# Redesigning a minibinder for a phage tail assembly protein, one round at a time

The target is a phage tail assembly protein from Thermodesulfobacteriota, possibly one domain of it: MRTVDIELKYPVTVDGHEYKKLSMRAPKVRDQIVAQKASGKEEMELTLFANLCEITPDVLEELELADYSQLHSAYHDFLS

The binder is a 94-residue helical minibinder, which starts as: HKKKKKKKTKKEKRKERRKELYPMLEDWARKYAKLAGKNRKEAEKIADKLVKALNKEDIEKSEKLAEELQDLSDNPYLPSPFFAELLFEELKNQ

In silico complex, binder last:
């Protein structure tokens, strides 16, 4: 399974769990199909990334933009 | 006290925020364009124009170019424009 590790510049704590690093797996067609069931472009993207990182969307919603940017960069790199 | 020395002017806050945001937009634009499918060469030209507009601090032009870039893509696996929209909203609220 292809994965990339993303070190958070600004760790977050959600439900008592501290996240210092996220691991994103390469997207598959199934991941897109599941995410497209969400009711909006924002929820679709958050659902997609949350599934690829095997976390809840709440964690992504707490990220600083700089760290969310790293997830976008990793996602784009997987599609290259 | 360190907090006393950290009272920054509005201009200094804006400059610092742009140092954070411009690289994110540049990375997004270049990677997005590379994945634009059949229109890749045109998309890459638009991304270059977007970066130049950011360097000239022309946020309105940059945002229009980002919309053009997204309109050129026929790649169904690219994420929505959500992230670029967040970055431009942050820039405009400075």
């Amino acid at each position: 399974m292809r994965t990339v590790d993303i070190e958070l510049k600004y760790p977050v704590t959600v439900d008592g769990h501290e996240y210092k690093k996220l691991s994103m797996r390469a997207p598959k067609v199934r991941d897109q199909i599941v995410a497209q069931k969400a009711s909006g472009k924002e929820e679709m993207e958050l659902t997609l990334f949350a599934n690829l990182c095997e976390i809840t969307p709440d964690v992504l919603e707490e990220l600083e933009l700089a760290d969310y940017s790293q997830l976008h960069s990793a996602y784009h790199d997987f599609l290259s | 006290h360190k907090k006393k020395k950290k009272k920054k002017t509005k201009k200094e806050k804006r400059k610092e925020r742009r140092k954070e945001l411009y690289p994110m937009l540049e990375d997004w634009a270049r990677k997005y364009a590379k994945l634009a499918g059949k229109n890749r060469k045109e998309a890459e030209k638009i991304a270059d124009k977007l970066v130049k507009a950011l360097n000239k601090e022309d946020i309105e032009k940059s945002e229009k170019l980002a919309e053009e870039l997204q309109d050129l893509s026929d790649n169904p696996y690219l994420p929505s424009p959500f992230f670029a929209e967040l970055l431009f909203e942050e820039l405009k609220n400075q």

The binding site lies almost entirely on the target's helices. One part is greasy, with Leu65, Ala66 and the ring of Tyr68. Another holds two histidines, His72 and His76, beside Ser73 and Asp77. A third is charged, with Lys41, Glu42 and Glu45.

The binder's helix 1 covers the first two parts with Met24, Asp27, Lys31, Tyr32 and Leu35. Its helices 4 and 5, and the loop between them, reach the rest through residues such as Tyr77, Pro79, Phe82, Phe83 and Glu85.

Everything below, from the structures to the verdicts on binding, was computed by a model; none of it was measured in a lab. Each round changes the working design, meaning the best one so far, and a mutation is kept only if the prediction improves.

## Pro79Gln

Residue 79 sits in the binder's helix 4, facing the target. What happens when its rigid proline becomes a polar glutamine?

Prediction: Pro79Gln is predicted to improve binding, so it joins the working design. Proline packed on the target's Glu45, His72, Tyr75 and His76. Glutamine keeps only Glu45 and Tyr75, but adds a hydrogen bond to Tyr75. That bond may be worth more than the lost packing, since proline's side chain cannot form one.

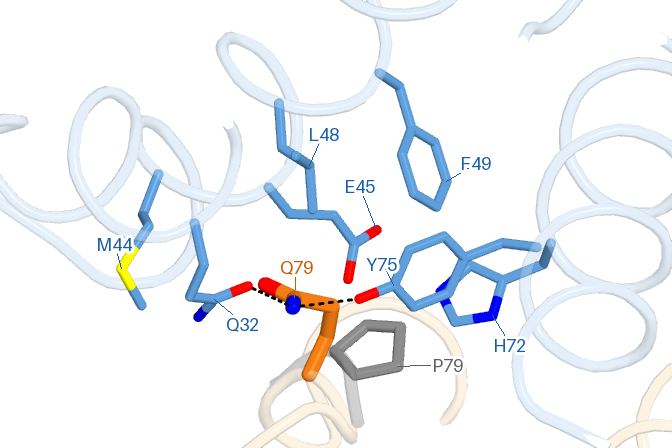
Pro79Gln in the binder, with the old side chain in gray, the new one in orange and target residues including Glu45, His72 and Tyr75 in blue. Dashes in these pictures mark polar contacts in a single prediction; the text follows the consensus of the predictions, so the two can differ.

## Met24Ile

Met24 is in helix 1, over the greasy part of the site. Can isoleucine, similar in size but branched, take its place?

Prediction: Met24Ile ranks lower, and methionine stays. Met24 packs on the target's Leu65, Ala66 and Ser69, while Ile24 loses Leu65. Further away, the binder's Glu85 also loses its salt bridge with the target's Lys41. A likely reason is that the shorter, stiffer side chain cannot cover the same surface.

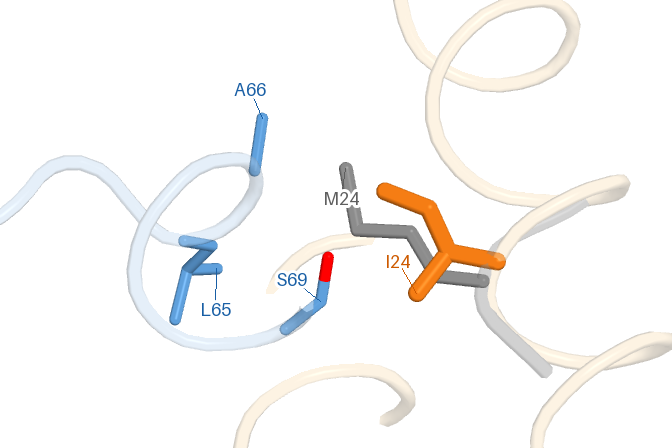
Met24Ile in the binder, beside the target's Leu65, Ala66 and Ser69.

## Met24Gly

The same position again, now with glycine, which has no side chain at all. How much rests on this one residue?

Prediction: Met24Gly is predicted to impair binding severely, and it is dropped. The model no longer places residue 24 reliably against the target, so there are no new contacts to compare. The simplest inference is that the greasy patch is left uncovered.

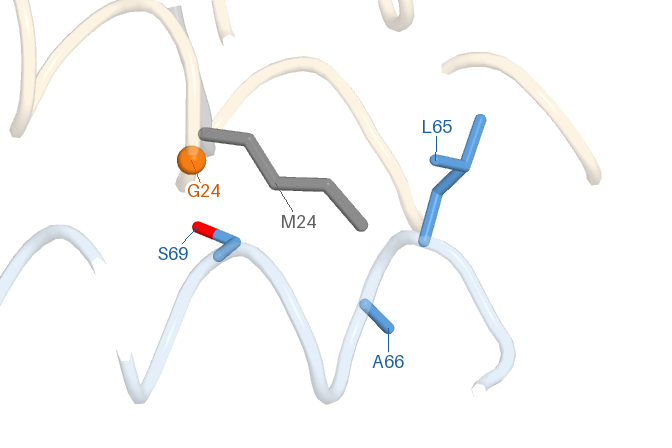
Met24Gly in the binder, beside the target's Leu65, Ala66 and Ser69.

## Lys31Thr and Leu35Gln

These two helix 1 residues sit one turn apart, near the target's histidines. What if the long charged one shrinks and the greasy one turns polar?

Prediction: with Lys31Thr and Leu35Gln together, computed binding goes down sharply, and neither is kept. Lys31 had a hydrogen bond to the target's Ser73, a salt bridge with Asp77 and packing on His76. Leu35 packed on His76 and Leu79. Neither replacement is placed with any confidence. The pair probably gives up both charge pairing and greasy contact, but this round cannot say which loss matters more.

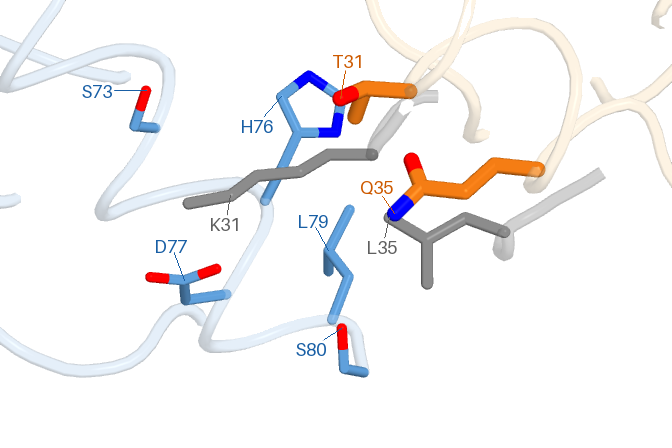
Lys31Thr and Leu35Gln in the binder, near the target's Ser73, His76, Asp77 and Leu79.

## Phe82His

Phe82 is in helix 5, near the target's acidic residues. Would a smaller, more polar ring do the same job?

Prediction: Phe82His comes out behind, so phenylalanine remains. Phe82 packs on the target's Glu42 and Glu45, and His82 keeps only Glu42. The binder's Glu85 loses its salt bridge with Lys41 as well. Histidine's smaller, less greasy ring may simply bury less surface here.

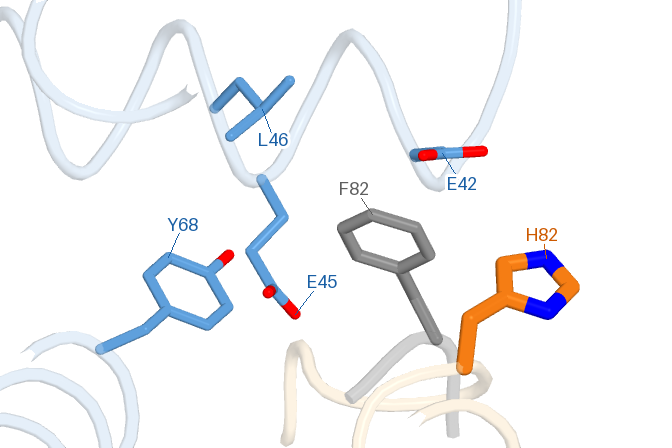
Phe82His in the binder, near the target's Glu42, Glu45, Leu46 and Tyr68.

## Tyr77Phe and Pro81Glu

One mutation removes a hydroxyl group from helix 4, and the other puts a negative charge in the loop after it. What do they do together?

Prediction: Tyr77Phe and Pro81Glu rank far higher, and both are carried forward. Before, Tyr77 packed on the target's Leu79, and its backbone bonded to Tyr75. Phe77 instead packs among Gln32, Ala35, Gln36, Met44 and Leu48. Pro81 had no steady contact, whereas Glu81 forms a hydrogen bond to His76. An all-carbon ring suits a largely greasy pocket, which may explain part of the gain, but the two mutations were not tested apart.

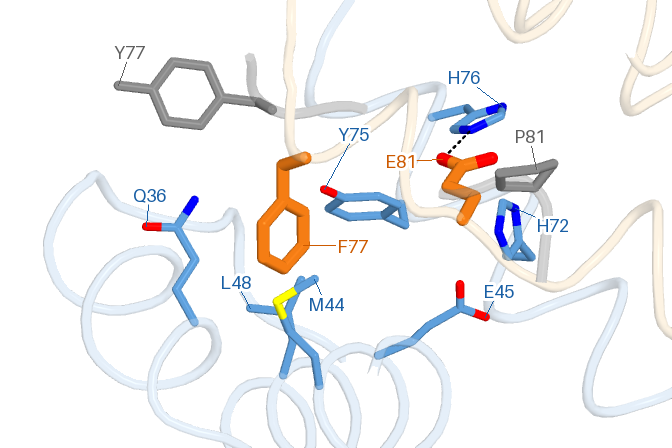
Tyr77Phe and Pro81Glu in the binder, with the old binder laid onto the new pose, near the target's Met44, Leu48 and His76.

## Lys31Asn and Phe77Ser

This round shortens Lys31 and swaps the new Phe77 for a small polar residue. Can the interface do without them?

Prediction: Lys31Asn and Phe77Ser are predicted to impair binding badly, and both are rejected. Asn31 still packs on the target's His76 but loses the bonds to Ser73 and Asp77. Ser77 gives up the whole pocket for one hydrogen bond to Gln36. Serine is probably too small to fill that space, though the blame cannot be divided between the two changes.

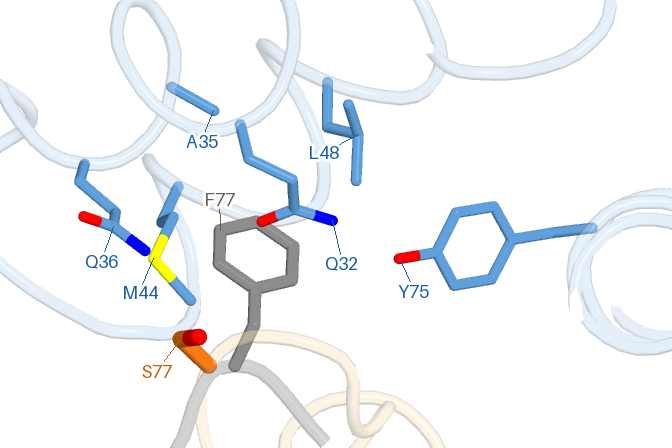
Phe77Ser in the binder, near the target's Gln32, Gln36, Met44 and Leu48.

## Met24Ile, with Phe77 and Glu81 in place

The interface has shifted since isoleucine was last tried in helix 1. Does it fare differently now?

Prediction: Met24Ile again comes out behind, this time by a wide margin, and Met24 stays. Ile24 keeps the target's Ser69 but loses Leu65 and Ala66. The binder's Phe77 also loses its contacts with Gln36 and Met44. As before, the branched side chain seems to cover less of the greasy patch.

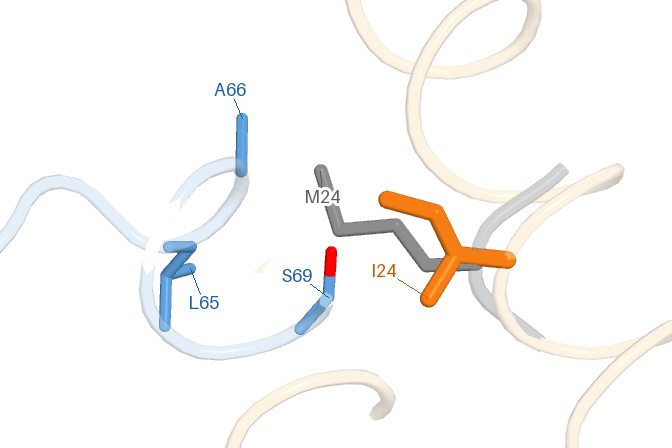
Met24Ile in the binder carrying Phe77 and Glu81, beside the target's Leu65, Ala66 and Ser69.

## Phe83Leu

Phe83 is in helix 5, next to Phe82. What does trading its flat ring for a smaller branched side chain do?

Prediction: Phe83Leu is predicted to improve binding, and Leu83 enters the working design. The residue packs on the target's Tyr68, Ser69 and His72 both before and after. The neighboring Phe82 gains Leu46 and Tyr68 but loses a backbone hydrogen bond to Glu45. Perhaps the smaller leucine gives Phe82 a better fit, but the contacts explain this gain only in part.

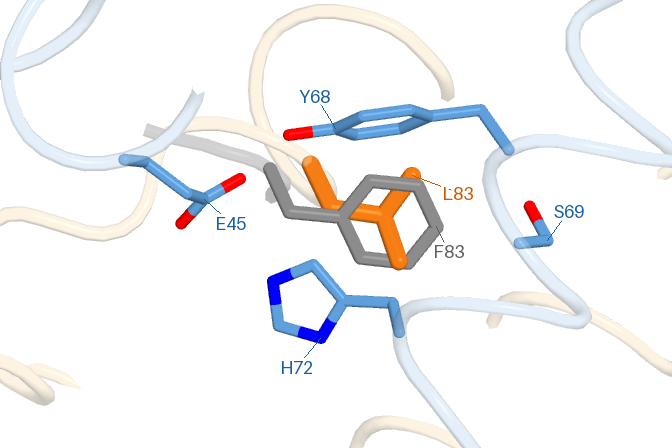
Phe83Leu in the binder, near the target's Glu45, Tyr68, Ser69 and His72.

## Ser80Gly and Leu87Val

Ser80 is at the end of helix 4, and Leu87 is in helix 5. Can both be trimmed?

Prediction: with Ser80Gly and Leu87Val, computed binding goes down, and neither is kept. At the mutated positions little changes: residue 80 only grazes the target either way, and Val87 still packs on Leu65. The visible loss is at the binder's Phe77, which drops Gln36, Met44 and Leu48. Glycine makes a backbone more flexible, which might unsettle nearby Phe77, but the pair leaves this open.

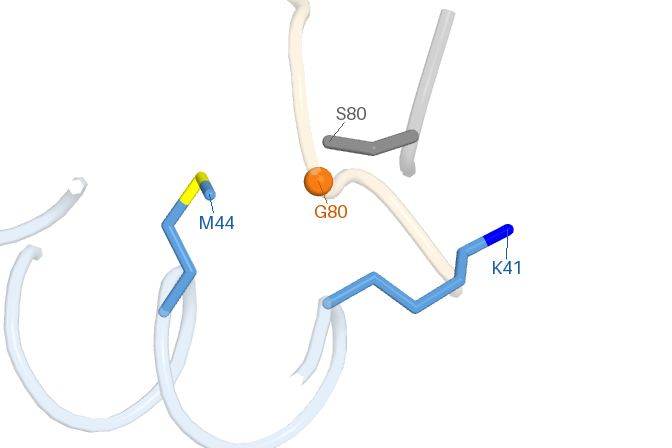
Ser80Gly in the binder, near the target's Lys41 and Met44.

## Tyr32Lys

Tyr32 is in helix 1, facing the target's His76. What if its ring becomes a long charged chain?

Prediction: Tyr32Lys ranks far lower, so tyrosine stays. Tyr32 packs on His76, which Lys32 hardly meets. The binder's Phe77 also loses Leu48, and Glu81 loses its packing on His72. The likely cost is the aromatic ring, which lysine cannot replace.

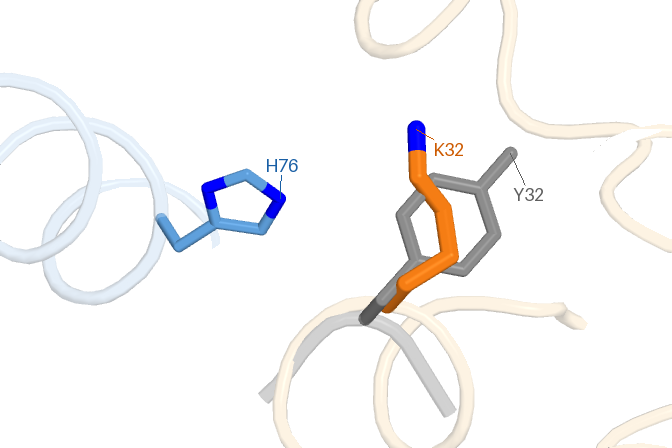
Tyr32Lys in the binder, beside the target's His76.

## Ser80Gly and Leu86Met

Glycine returns at position 80, this time with a mutation at Leu86 in helix 5. Does the new partner change the result?

Prediction: Ser80Gly and Leu86Met together are predicted to impair binding, and both are dropped. Met86 keeps the target's Leu65 and even adds Tyr68. Phe77 again loses Gln36, Met44 and Leu48, just as in the earlier round with glycine at 80. That repeat casts suspicion on Ser80Gly without proving it.

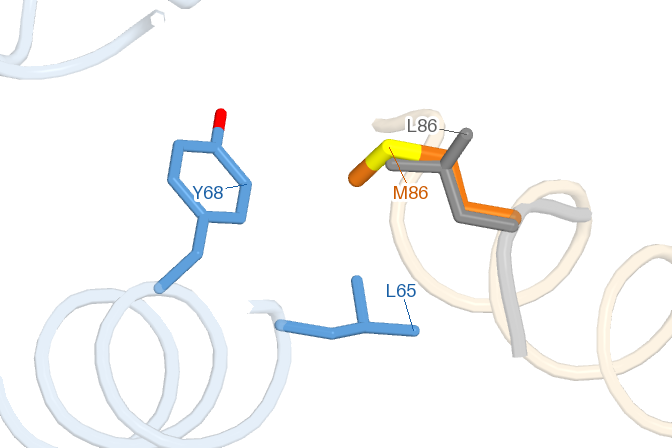
Leu86Met in the binder, near the target's Leu65 and Tyr68.

## Tyr32Ile

Isoleucine is greasy, like much of tyrosine, but has no ring. Is that enough at position 32?

Prediction: Tyr32Ile comes out behind, and Tyr32 is kept. Ile32 still packs on the target's His76, so the list of contacts does not explain the drop. Together with the lysine result, it suggests that an aromatic ring is what suits this histidine.

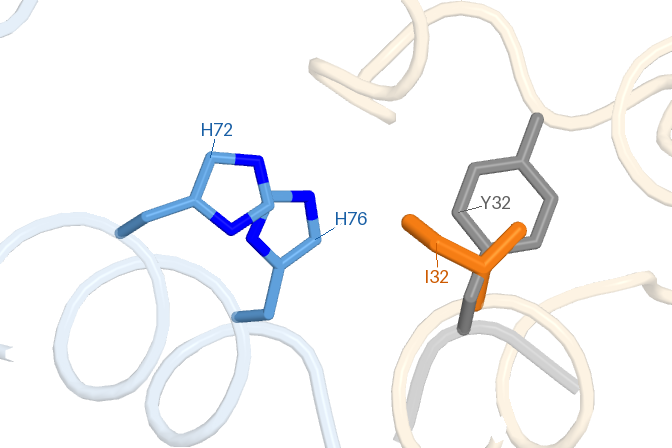
Tyr32Ile in the binder, near the target's His72 and His76.

## Leu87Ile and Glu90Asp

Both mutations are conservative, and both are in helix 5. Does the target register them?

Prediction: Leu87Ile and Glu90Asp leave computed binding about where it was, so the working design does not change. Ile87 packs on the target's Leu65 as Leu87 did, while the shorter Asp90 only just reaches it. This edge of the site seems to tolerate small changes in shape.

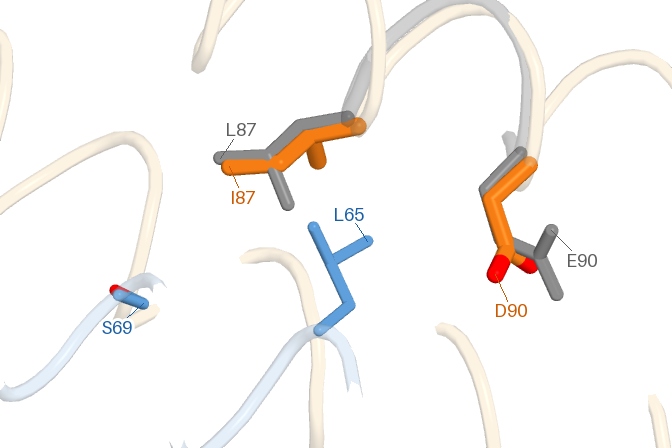
Leu87Ile and Glu90Asp in the binder, near the target's Leu65 and Ser69.

## Leu35Arg and Glu90Asp

Glu90Asp returns, now with a positive charge in place of Leu35 in helix 1. Could arginine use the target's nearby Asp77?

Prediction: Leu35Arg with Glu90Asp ranks far lower, and neither is kept. Arg35 does form a salt bridge with Asp77 and a hydrogen bond to the backbone of His76, and it still packs on Leu79. Yet Phe77 loses Gln36, Met44 and Leu48. Since Glu90Asp was harmless in its earlier pairing, Leu35Arg is the likelier cause, perhaps because a bulky charge fits poorly at a greasy spot.

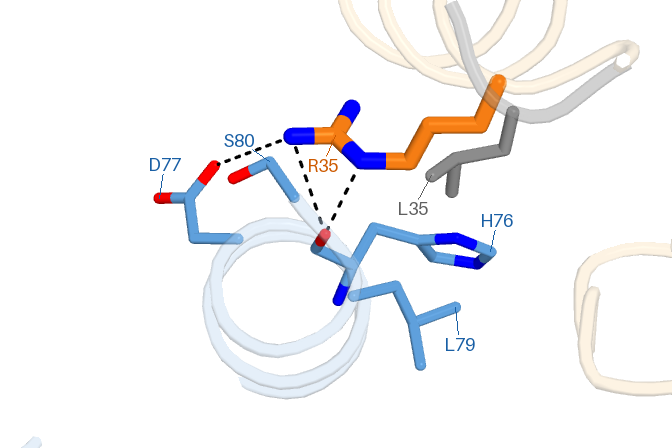
Leu35Arg in the binder, near the target's His76, Asp77 and Leu79.

## Leu86Met

Here Leu86Met is tried without Ser80Gly. How does it do alone?

Prediction: Leu86Met makes no real difference to predicted binding, and Leu86 stays. Met86 packs on the target's Leu65 and gains Tyr68, while the binder's Leu83 loses Tyr68. One greasy side chain replaces another. The result also strengthens the suspicion that Ser80Gly caused the drop when the two were paired.

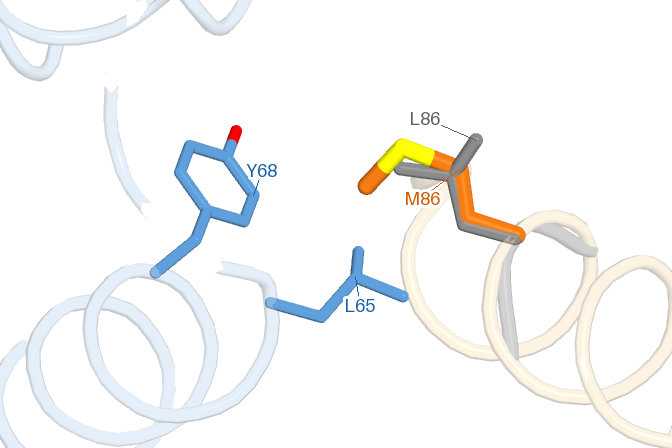
Leu86Met in the binder without Ser80Gly, near the target's Leu65 and Tyr68.

## Met24Ile, with Leu83 in place

Isoleucine gets another test at position 24, now beside Leu83. Does the changed neighbor help?

Prediction: Met24Ile is predicted to impair binding here too, and methionine stays. Both side chains pack on the target's Ala66 and Ser69, so the contacts do not account for the drop. The loss of methionine's flexibility is one possible reason.

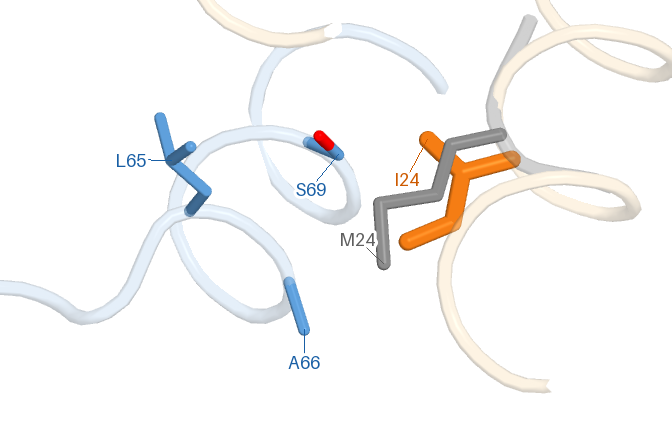
Met24Ile in the binder carrying Leu83, beside the target's Leu65, Ala66 and Ser69.

## Tyr22Glu

Tyr22 is in helix 1 but has no steady contact with the target. Is it free to change?

Prediction: Tyr22Glu sends computed binding down sharply, and it is rejected. Glu22 does not touch the target either, yet Tyr32 loses His76, and Phe77 loses Gln36 and Met44. The effect must be indirect. Tyr22 may help hold the binder's own shape, which a charge could disturb, but the contacts cannot confirm that.

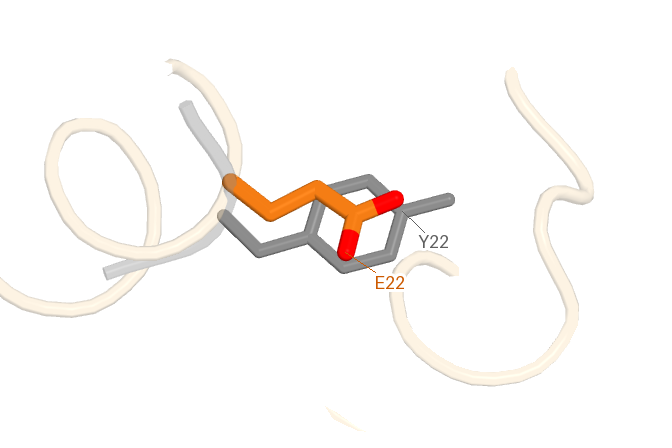
Tyr22Glu in the binder, at a position with no target residue close enough to be drawn.

## Asp71Glu

Asp71, in helix 3, is also away from the target. What does one extra carbon do there?

Prediction: Asp71Glu ranks about level with the working design, which stays as it is. Neither side chain has a steady contact with the target, and the charge is the same, so little change is unsurprising.

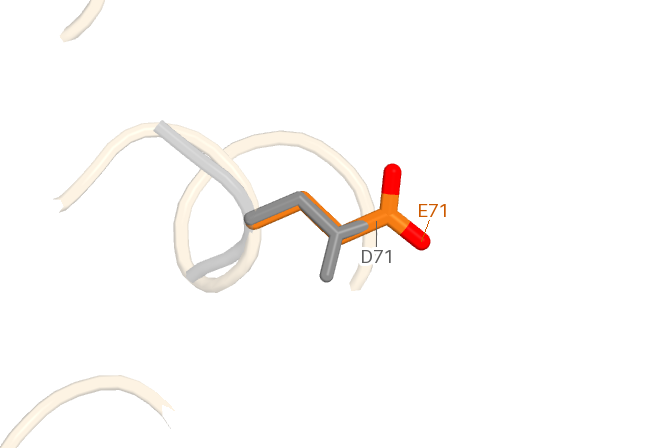
Asp71Glu in the binder, at a position with no target residue close enough to be drawn.

## The final design

The best design overall is the one reached with Phe83Leu. It carries Tyr77Phe, Pro79Gln, Pro81Glu and Phe83Leu, and is predicted to bind far better than the starting design: HKKKKKKKTKKEKRKERRKELYPMLEDWARKYAKLAGKNRKEAEKIADKLVKALNKEDIEKSEKLAEELQDLSDNPFLQSEFLAELLFEELKNQ

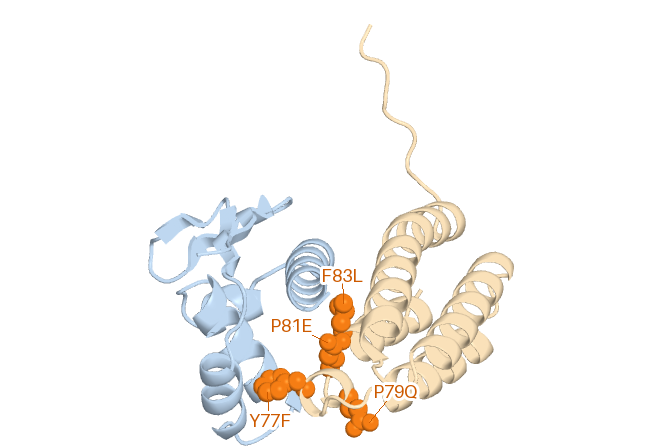
The whole final complex, with the target in pale blue, the binder in pale orange and the side chains that differ from the start as orange spheres.

## What this target wants from a binder

In helix 1, the predictions favor methionine at 24, over the target's Leu65, Ala66 and Ser69. Isoleucine ranks lower in every background tried, and glycine does much worse. At 32, they favor an aromatic ring against His76, as both lysine and isoleucine fall behind tyrosine. Leucine at 35 and lysine at 31 also look important, the lysine for its bonds to Ser73 and Asp77. Their replacements were only tested alongside other mutations, so that advice is less certain.

In helix 4, the pocket formed by Gln32, Ala35, Gln36, Met44 and Leu48 appears to want a large, greasy ring. Phe77 fills it, although its gain arrived together with Glu81, which bonds to His76. Glutamine is favored over proline at 79, where it can bond to Tyr75. Glycine at 80 is best avoided, since both designs carrying it lose much of the Phe77 packing.

In helix 5, the predictions favor phenylalanine over histidine at 82 and leucine over phenylalanine at 83. Positions 86, 87 and 90, near Leu65, accept some conservative swaps, which makes them poor places to look for large gains.

Two broader lessons follow. A new charge pair does not guarantee a better prediction, as Leu35Arg suggests. And a residue that never touches the target can still matter, as Tyr22 shows, so check what it may be supporting before changing it.